Researcher: The target is a pentatricopeptide repeat-containing protein from Coptis chinensis: MPKKSVVSWNTMISGLAYNGQGKLGLEMFERMSVDLNDATFVGALACCAHTGMVPKGLELLFFMTEKYKIKPRLEHYGCMVDLLGRTGCVKEALELIKGMPMMPNAAIYGVQFAFACRKYMDI

The starting nanobody, numbered sequentially along its chain, is: QVQLVESGGGLVQPGGSLRLSCVDSRSIISSYINNWYRQAPGKERELVAALFPSGSTSYADSVKGRFTISRDNAKNTVYLQMRDLKPEDTAVYYCNLWSFSRARALPWGQGTQVTVSS

Folding the sequences together gives this model.
Amino acid sequence: MPKKSVVSWNTMISGLAYNGQGKLGLEMFERMSVDLNDATFVGALACCAHTGMVPKGLELLFFMTEKYKIKPRLEHYGCMVDLLGRTGCVKEALELIKGMPMMPNAAIYGVQFAFACRKYMDI
Amino acid sequence: QVQLVESGGGLVQPGGSLRLSCVDSRSIISSYINNWYRQAPGKERELVAALFPSGSTSYADSVKGRFTISRDNAKNTVYLQMRDLKPEDTAVYYCNLWSFSRARALPWGQGTQVTVSS
Repeated sequence: MPKKSVVSWNTMISGLAYNGQGKLGLEMFERMSVDLNDATFVGALACCAHTGMVPKGLELLFFMTEKYKIKPRLEHYGCMVDLLGRTGCVKEALELIKGMPMMPNAAIYGVQFAFACRKYMDI
Repeated sequence: QVQLVESGGGLVQPGGSLRLSCVDSRSIISSYINNWYRQAPGKERELVAALFPSGSTSYADSVKGRFTISRDNAKNTVYLQMRDLKPEDTAVYYCNLWSFSRARALPWGQGTQVTVSS
């Protein structure tokens, strides 16, 4: 069958992120011919996190909210916090955590705690 | 506080041009995306153009090739140059700042009306 479902695209993008091919996953995201959904953006943001592409991740979050009108969920914030944490963007990560409209999960609290410890020790 | 004031709208014939202006009282490049949106009667507000801190730009498919977003930092002004205007471009146009830390647009201003009438 020549058609691809959104599920097939999302599986491919997430698989590329997970296998260290995040740049290729983002290329696949750019070429999607079907309607995007919230799971699509989880995969794309995971690609950004695994490749450390901070500007791209922030752009994707913007497009998700303003072009596609998809409200970010905990999973999307988790990917963004992971991206910002891996790349040392402490201020941006803390501001994003502070602005989240839902309760952080344990992974996000762990990043927040780690940054607070760094700030305390930064003397 | 951010104050954004849109201007430059008006009545224009199809094929015409307008340049919208948006005066931004402060320059916040690293924390915000400069944007233009539009809202036609009875429709949702839609993103038209974005200028990212990196300098890259993005456009809605319906305006790509016809509209250009730019910023003059010396004047704290964001522009939307609109060319080859069509009746479907008729809308109230808003400039806005989108906050990375809040993952949302800041409060909206009054906007500027663009009317394209044959």

Modeller: All structures and effects here are predictions from a model, untested by experiment.

Researcher: What happens with the binder edits I33->Y in CDR1 and W98->I in CDR3?

Modeller: Predicted binding is much weaker. In the starting design, I33 rests on target F62, while W98 lies against target L61, F62, T65 and E66 and hydrogen-bonds to the last two. The mutant cannot be placed reliably. Isoleucine lacks tryptophan's broad ring and side-chain hydrogen-bond donor, but either edit could be responsible. The starting design remains the template, meaning the best design so far, on which each mutant is built.

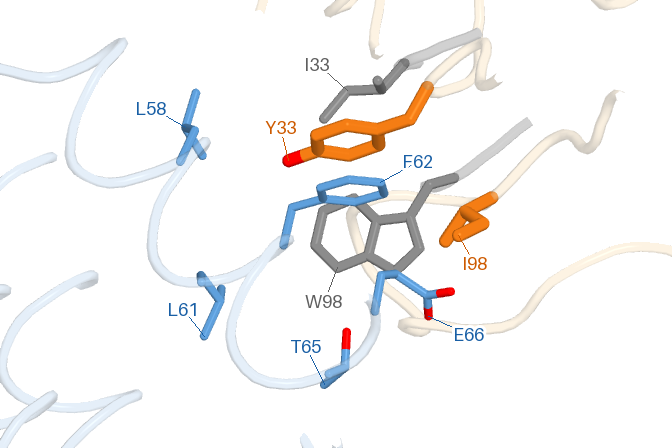
W98->I and I33->Y near target L61, F62, T65 and E66, with old side chains gray, new ones orange and target residues blue. Here and below, any dashes link polar atoms that lie close in one sampled model; the description keeps to bonds found in a majority of the models.

Researcher: And S56->Q in CDR2 with A105->Y in CDR3?

Modeller: That mutant comes out behind in the prediction. In the template, S56 only grazes target E59, and A105 target E66. Both replacements are larger and might crowd these edges, but there is no dependable pose to show it.

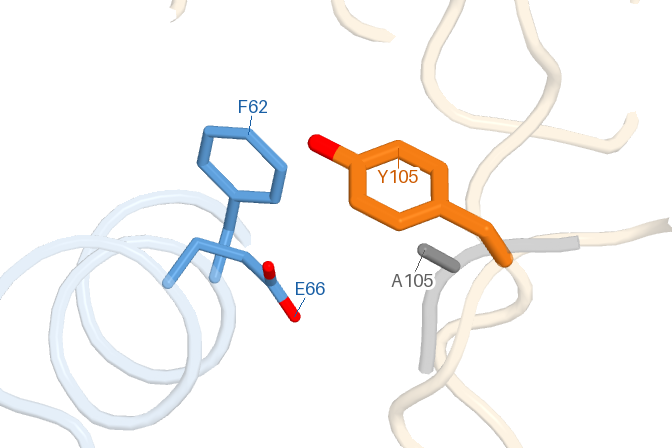
A105->Y beside target F62 and E66.

Researcher: What about I33->T, F52->A and S101->N, one in each CDR?

Modeller: The modelled interaction gets much weaker, with no trustworthy placement. Binder F52 normally covers target E59, F62 and F63, I33 meets F62, and S101 meets E95. Stripping hydrophobic surface from around the target's two phenylalanines is a plausible cause, though the edits are not separated.

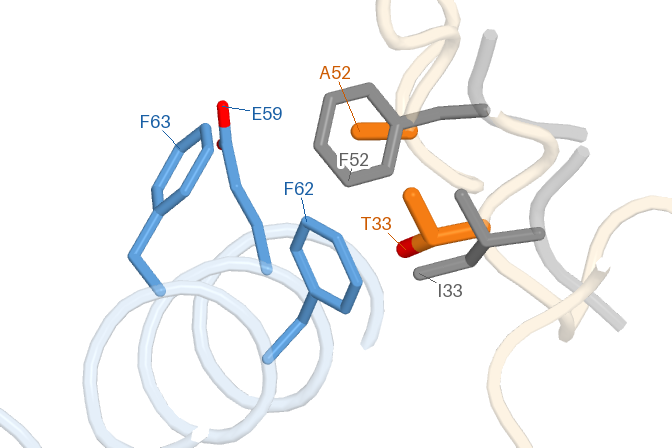
F52->A and I33->T with target E59, F62 and F63.

Researcher: How do Y32->H and N34->S in CDR1 fare with S58->F in CDR2?

Modeller: Predicted binding is stronger, and all three edits enter the template. Binder positions 32 and 34 make no lasting target contact before or after. At 58, serine touches target F63, whereas phenylalanine reaches both F63 and K67. A ring can lie against another ring and along lysine's hydrocarbon stem, making this the likeliest contributor, although this mutant alone cannot establish that.

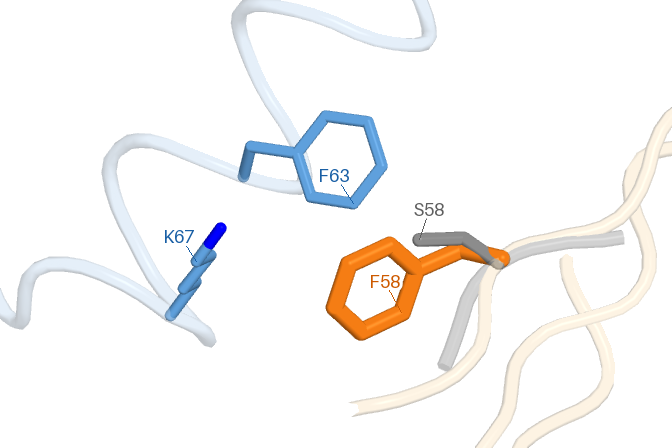
S58->F beside target F63 and K67.

Researcher: What does F52->Y do alone?

Modeller: It weakens the modelled interaction. Tyrosine keeps target E59 and F62 but loses F63. The only chemical addition is a hydroxyl, so accommodating that polar group may move the ring off part of the hydrophobic patch.

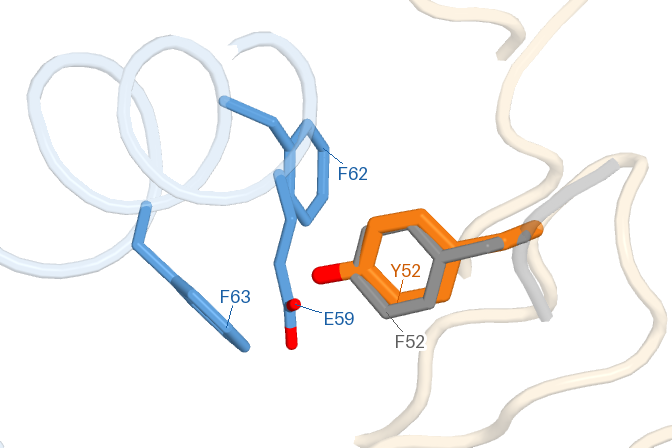
F52->Y with target E59, F62 and F63.

Researcher: And F58->S, restoring the starting residue?

Modeller: The mutant falls behind in the prediction. Serine still touches target F63 but no longer reaches K67. Because binder H32 and S34 stay in place, this isolates position 58 and shows that its phenylalanine contributes to the earlier gain.

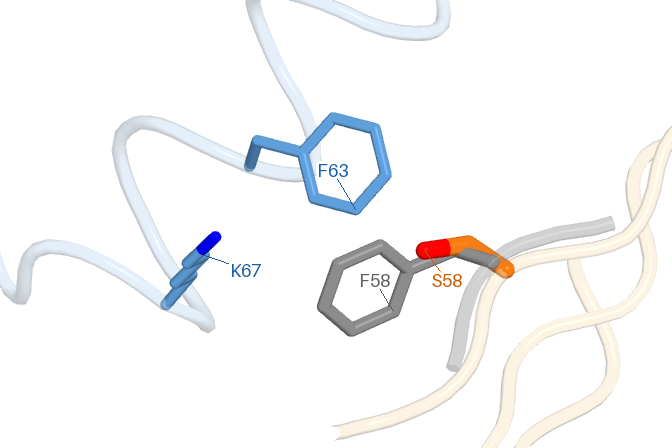
F58->S beside target F63 and K67.

Researcher: What comes of pairing F52->M with S101->N?

Modeller: Predicted binding is weaker. Methionine retains target E59 but neither F62 nor F63, and N101 only brushes the region around target E95, where serine sat snugly. Elsewhere, binder Y37, F58 and A103 lose their packing against target E66, K67 and L61, respectively. A flexible chain may be a poor substitute for the flat ring at 52, though the asparagine could share the blame.

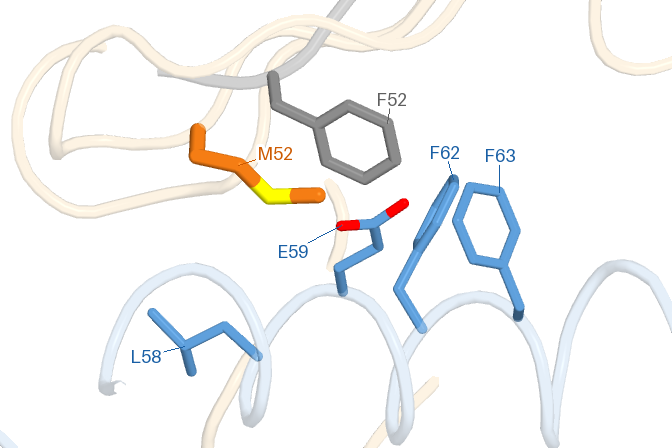
F52->M near target L58, E59, F62 and F63.

Researcher: How about F52->R and F58->W, with F100->V in CDR3?

Modeller: This combination comes out behind in the prediction. R52 forms a salt bridge with target E59 but gives up F62 and F63, while W58 keeps target F63 and K67. Binder F100 touches target L58, M80, L84, E92 and L96, of which valine retains only L58. The new charge pair apparently cannot offset the other changes, whose separate costs are unknown.

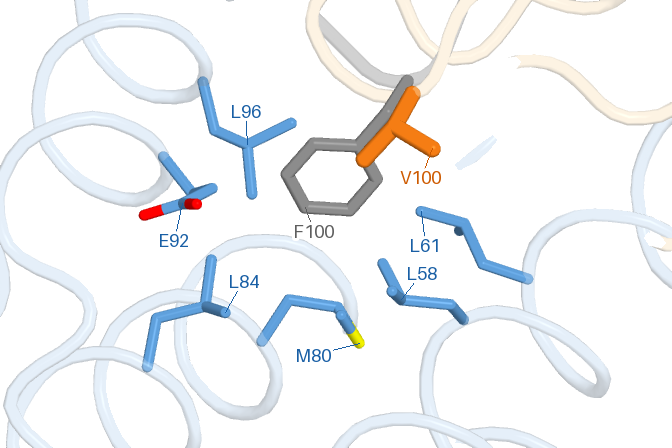
F100->V among target L58, M80, L84, E92 and L96.

Researcher: What about A50->L and F52->P in CDR2, plus A103->V in CDR3?

Modeller: The modelled interaction gets weaker, and the binder shifts. Position 50 moves from target F62 to F63, P52 loses F62, and position 103 trades target L61 for L58, E92 and L96. Binder W98 gains target L58, but binder Y37, L47 and F58 stop packing against E66, F62 and F63, respectively. Uncovering target F62 may cost more than the new CDR3 contacts return.

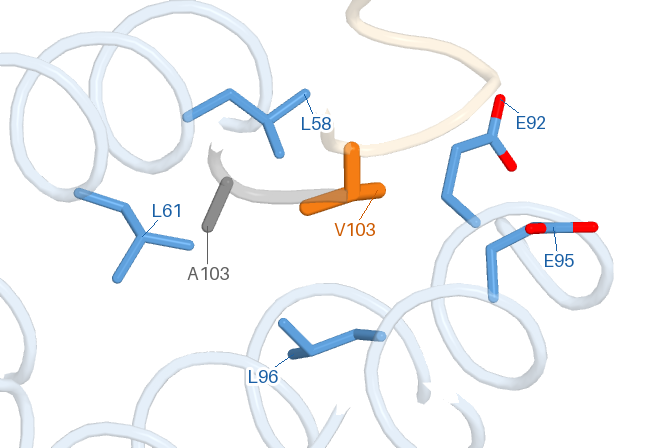
A103->V near target L58, L61, E92 and L96, with the old binder laid onto the new pose.

Researcher: And F58->L by itself?

Modeller: Predicted binding is much weaker. Phenylalanine lies against target F63 and K67, while the leucine mutant has no reliable pose. Hydrophobicity alone seems insufficient here, and a flat aromatic face probably fits better. The contacts do not explain why the drop is larger than with serine.

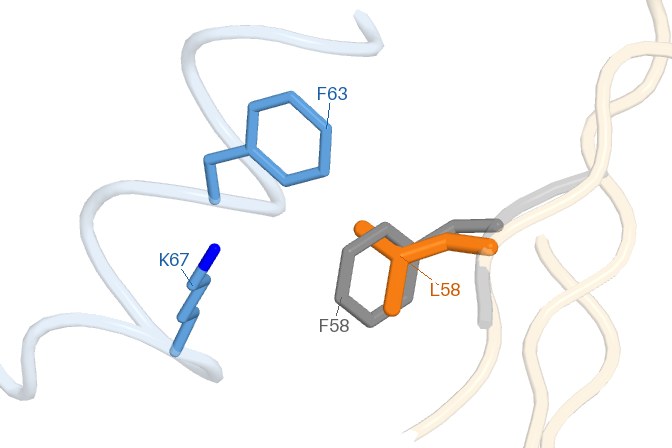
F58->L beside target F63 and K67.

Researcher: What does N35->D in CDR1 do?

Modeller: Predicted binding is essentially unchanged, so the template keeps N35. Both side chains touch target F62 and have nearly the same shape. The position appears to tolerate a negative charge without gaining from it.

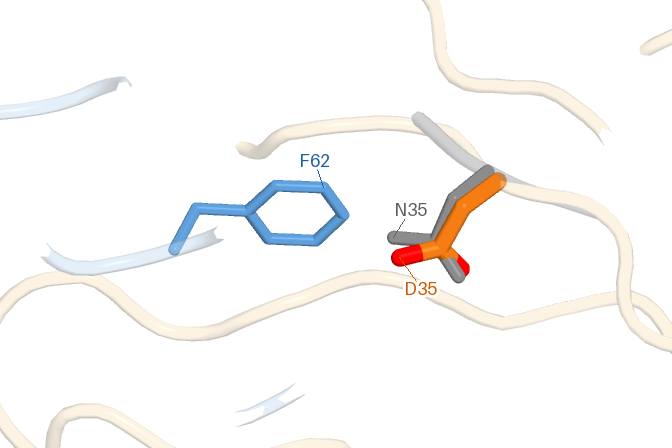
N35->D beside target F62.

Researcher: And I33->V, in the same loop?

Modeller: It comes out ahead in the prediction, and V33 joins the template. Both residues rest on target F62, so the contacts do not explain the gain. Valine keeps the branched, hydrophobic character with one carbon fewer, which may let the target's ring settle more comfortably.

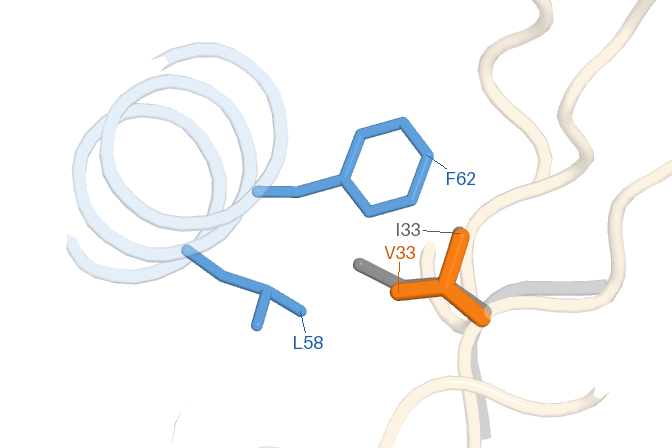
I33->V near target L58 and F62.

Researcher: What happens with S54->G and S56->L in CDR2, together with S101->D?

Modeller: The modelled interaction gets much weaker, and the pose changes. In the current template, S56 hydrogen-bonds to target E59. Leucine's side chain cannot do that and ends up against target C89 and E92. Position 54 drifts from the fringe of target P55 and E59 toward K91, D101 leaves target E95 and only skims G99, and binder W98 loses its packing with target T65. The missing hydrogen bond and repulsion between D101 and E95 are both possible causes.

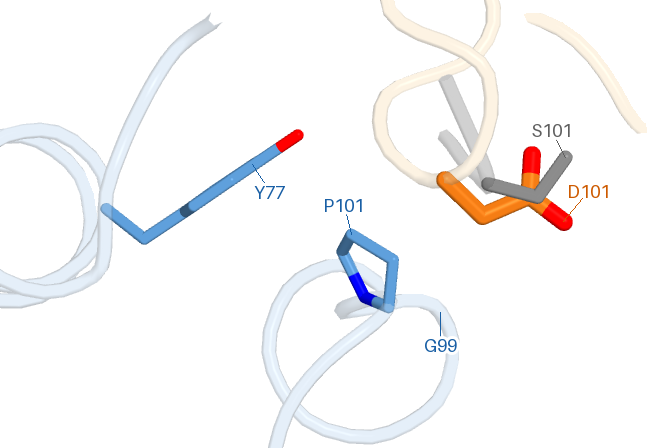
S101->D near target Y77, G99 and P101, with the old binder laid onto the new pose.

Researcher: How does F52->Y fare alongside S54->N and F100->L?

Modeller: That mutant lands far behind in the prediction. Y52 again loses target F63, while N54 settles against target P55. L100 keeps target L58 and L96 and adds E92, but lets go of L61, M80 and L84. The hydrogen bonds from binder Y37 to target E66 and binder S56 to target E59 also disappear, as does binder A103's contact with L61. Tyrosine is unfavorable alone, so it probably explains part of the loss.

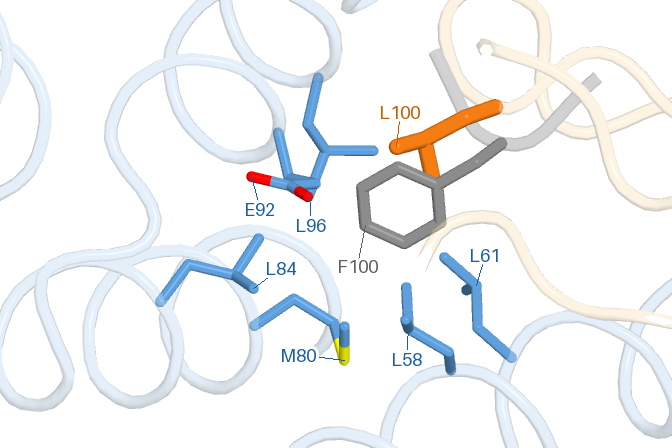
F100->L among target L58, L61, M80, L84, E92 and L96.

Researcher: What about S54->T, S56->T and A103->P?

Modeller: Predicted binding is much weaker. T54 stays peripheral, and T56 loses the hydrogen bond to target E59 despite retaining a hydroxyl. P103 comes away from target L61, while binder W98 and S101 lose packing with target T65 and E95. Threonine's methyl may misalign its hydroxyl, and proline may reshape CDR3, but these effects cannot be told apart.

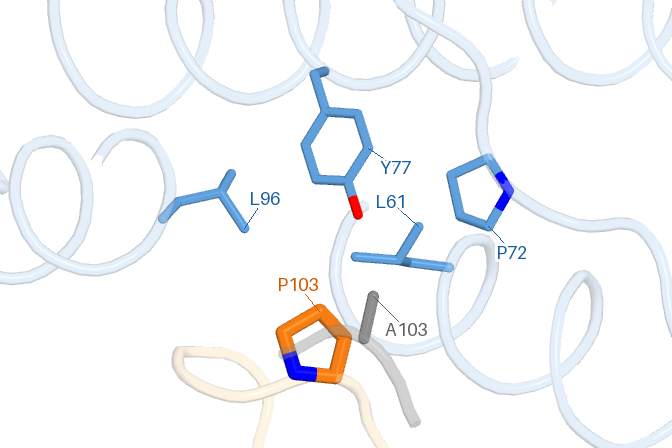
A103->P near target L61, P72, Y77 and L96.

Researcher: And N35->A with R102->L in CDR3?

Modeller: The modelled interaction gets stronger, and the template takes both edits. A35 touches target F62 as asparagine did, and position 102 only grazes target Y77 either way. Binder A103 loses target L61, so the contacts offer no clear explanation. A small nonpolar group may suit the F62 ring better than an amide, but removing the arginine could matter too.

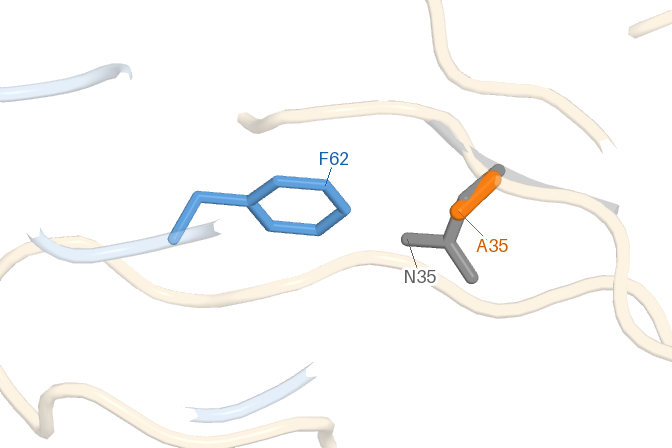
N35->A beside target F62.

Researcher: What do F100->A and S101->A do together?

Modeller: They come out about level in the prediction, and the template stays as it is. F100 lies against target L58, L61, M80 and L84, and S101 against target E95, whereas the alanines make only glancing contacts. That so much packing can go with little effect suggests this part of CDR3 contributes less than it appears to. It also cautions against blaming position 100 for the earlier losses with valine and leucine.

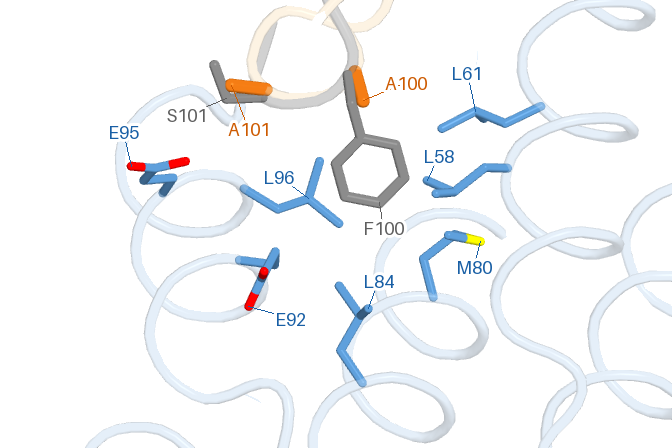
F100->A and S101->A among target L58, L61, M80, L84 and E95.

Researcher: How about V33->F, P53->V and W98->R, spread across the CDRs?

Modeller: Predicted binding is much weaker, and the binder moves. F33 touches target L58 as well as F62, and position 53 has no stable contact in either form. R98 makes a salt bridge with target E66 but loses tryptophan's packing against L61 and F62 and its hydrogen bond to T65. As in the first mutant, a large ring at 33 accompanies the loss of W98, so either crowding or lost packing could be responsible.

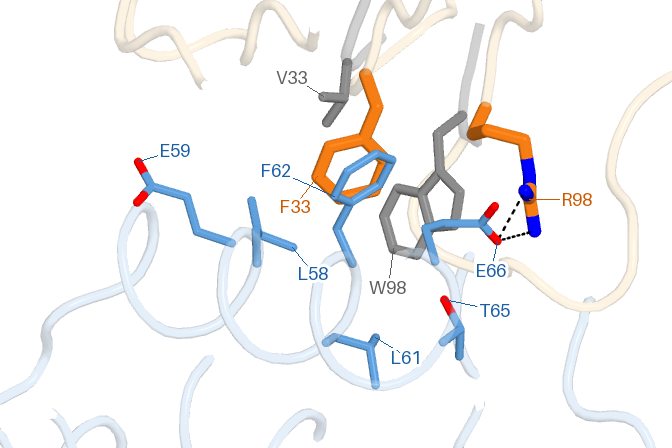
W98->R and V33->F near target L58, L61, F62, T65 and E66.

Researcher: Which design comes out best overall?

Modeller: The template carrying Y32->H, I33->V, N34->S, N35->A, S58->F and R102->L. Its predicted binding is much stronger than that of the starting design, with moderate confidence in the modelled interface. Its sequence is: QVQLVESGGGLVQPGGSLRLSCVDSRSIISSHVSAWYRQAPGKERELVAALFPSGSTFYADSVKGRFTISRDNAKNTVYLQMRDLKPEDTAVYYCNLWSFSLARALPWGQGTQVTVSS

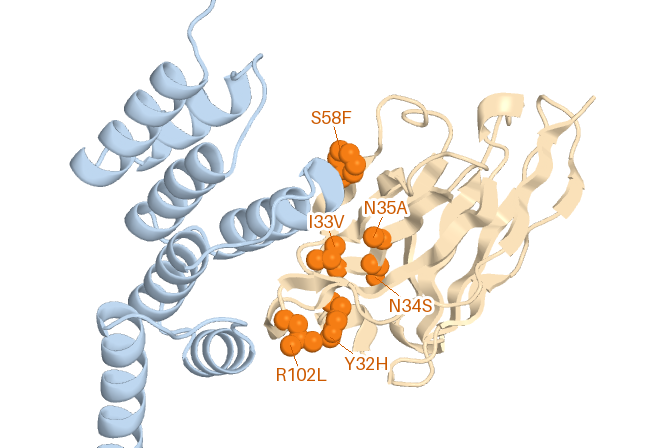
The whole final complex, with the target pale blue, the binder pale orange and side chains that differ from the start as orange spheres.

Researcher: What does this target want from a binder?

Modeller: The predictions favor a close hydrophobic fit around F62 and F63 on a target helix. Binder V33, A35, L47, A50, F52 and W98 surround F62, while F52 and F58 cover F63, with F58 also reaching K67. The clearest preferences, from single edits, are valine over isoleucine at 33, phenylalanine over tyrosine at 52, and phenylalanine over serine or leucine at 58. Alanine at 35 has support only together with leucine at 102.

Around that core, the favored design keeps hydrogen bonds from framework Y37 to target E66, from W98 to target T65 and E66, and from S56 to target E59. Binder positions 100 and 101 seem less demanding, since they tolerate alanine together.

On the less direct evidence of combined edits, the predictions discourage large rings at 33, replacing W98 or S56, and proline at 52 or 103. They also disfavor trading an aromatic residue at 52 or 98 for an arginine, even when it forms a salt bridge with a target glutamate.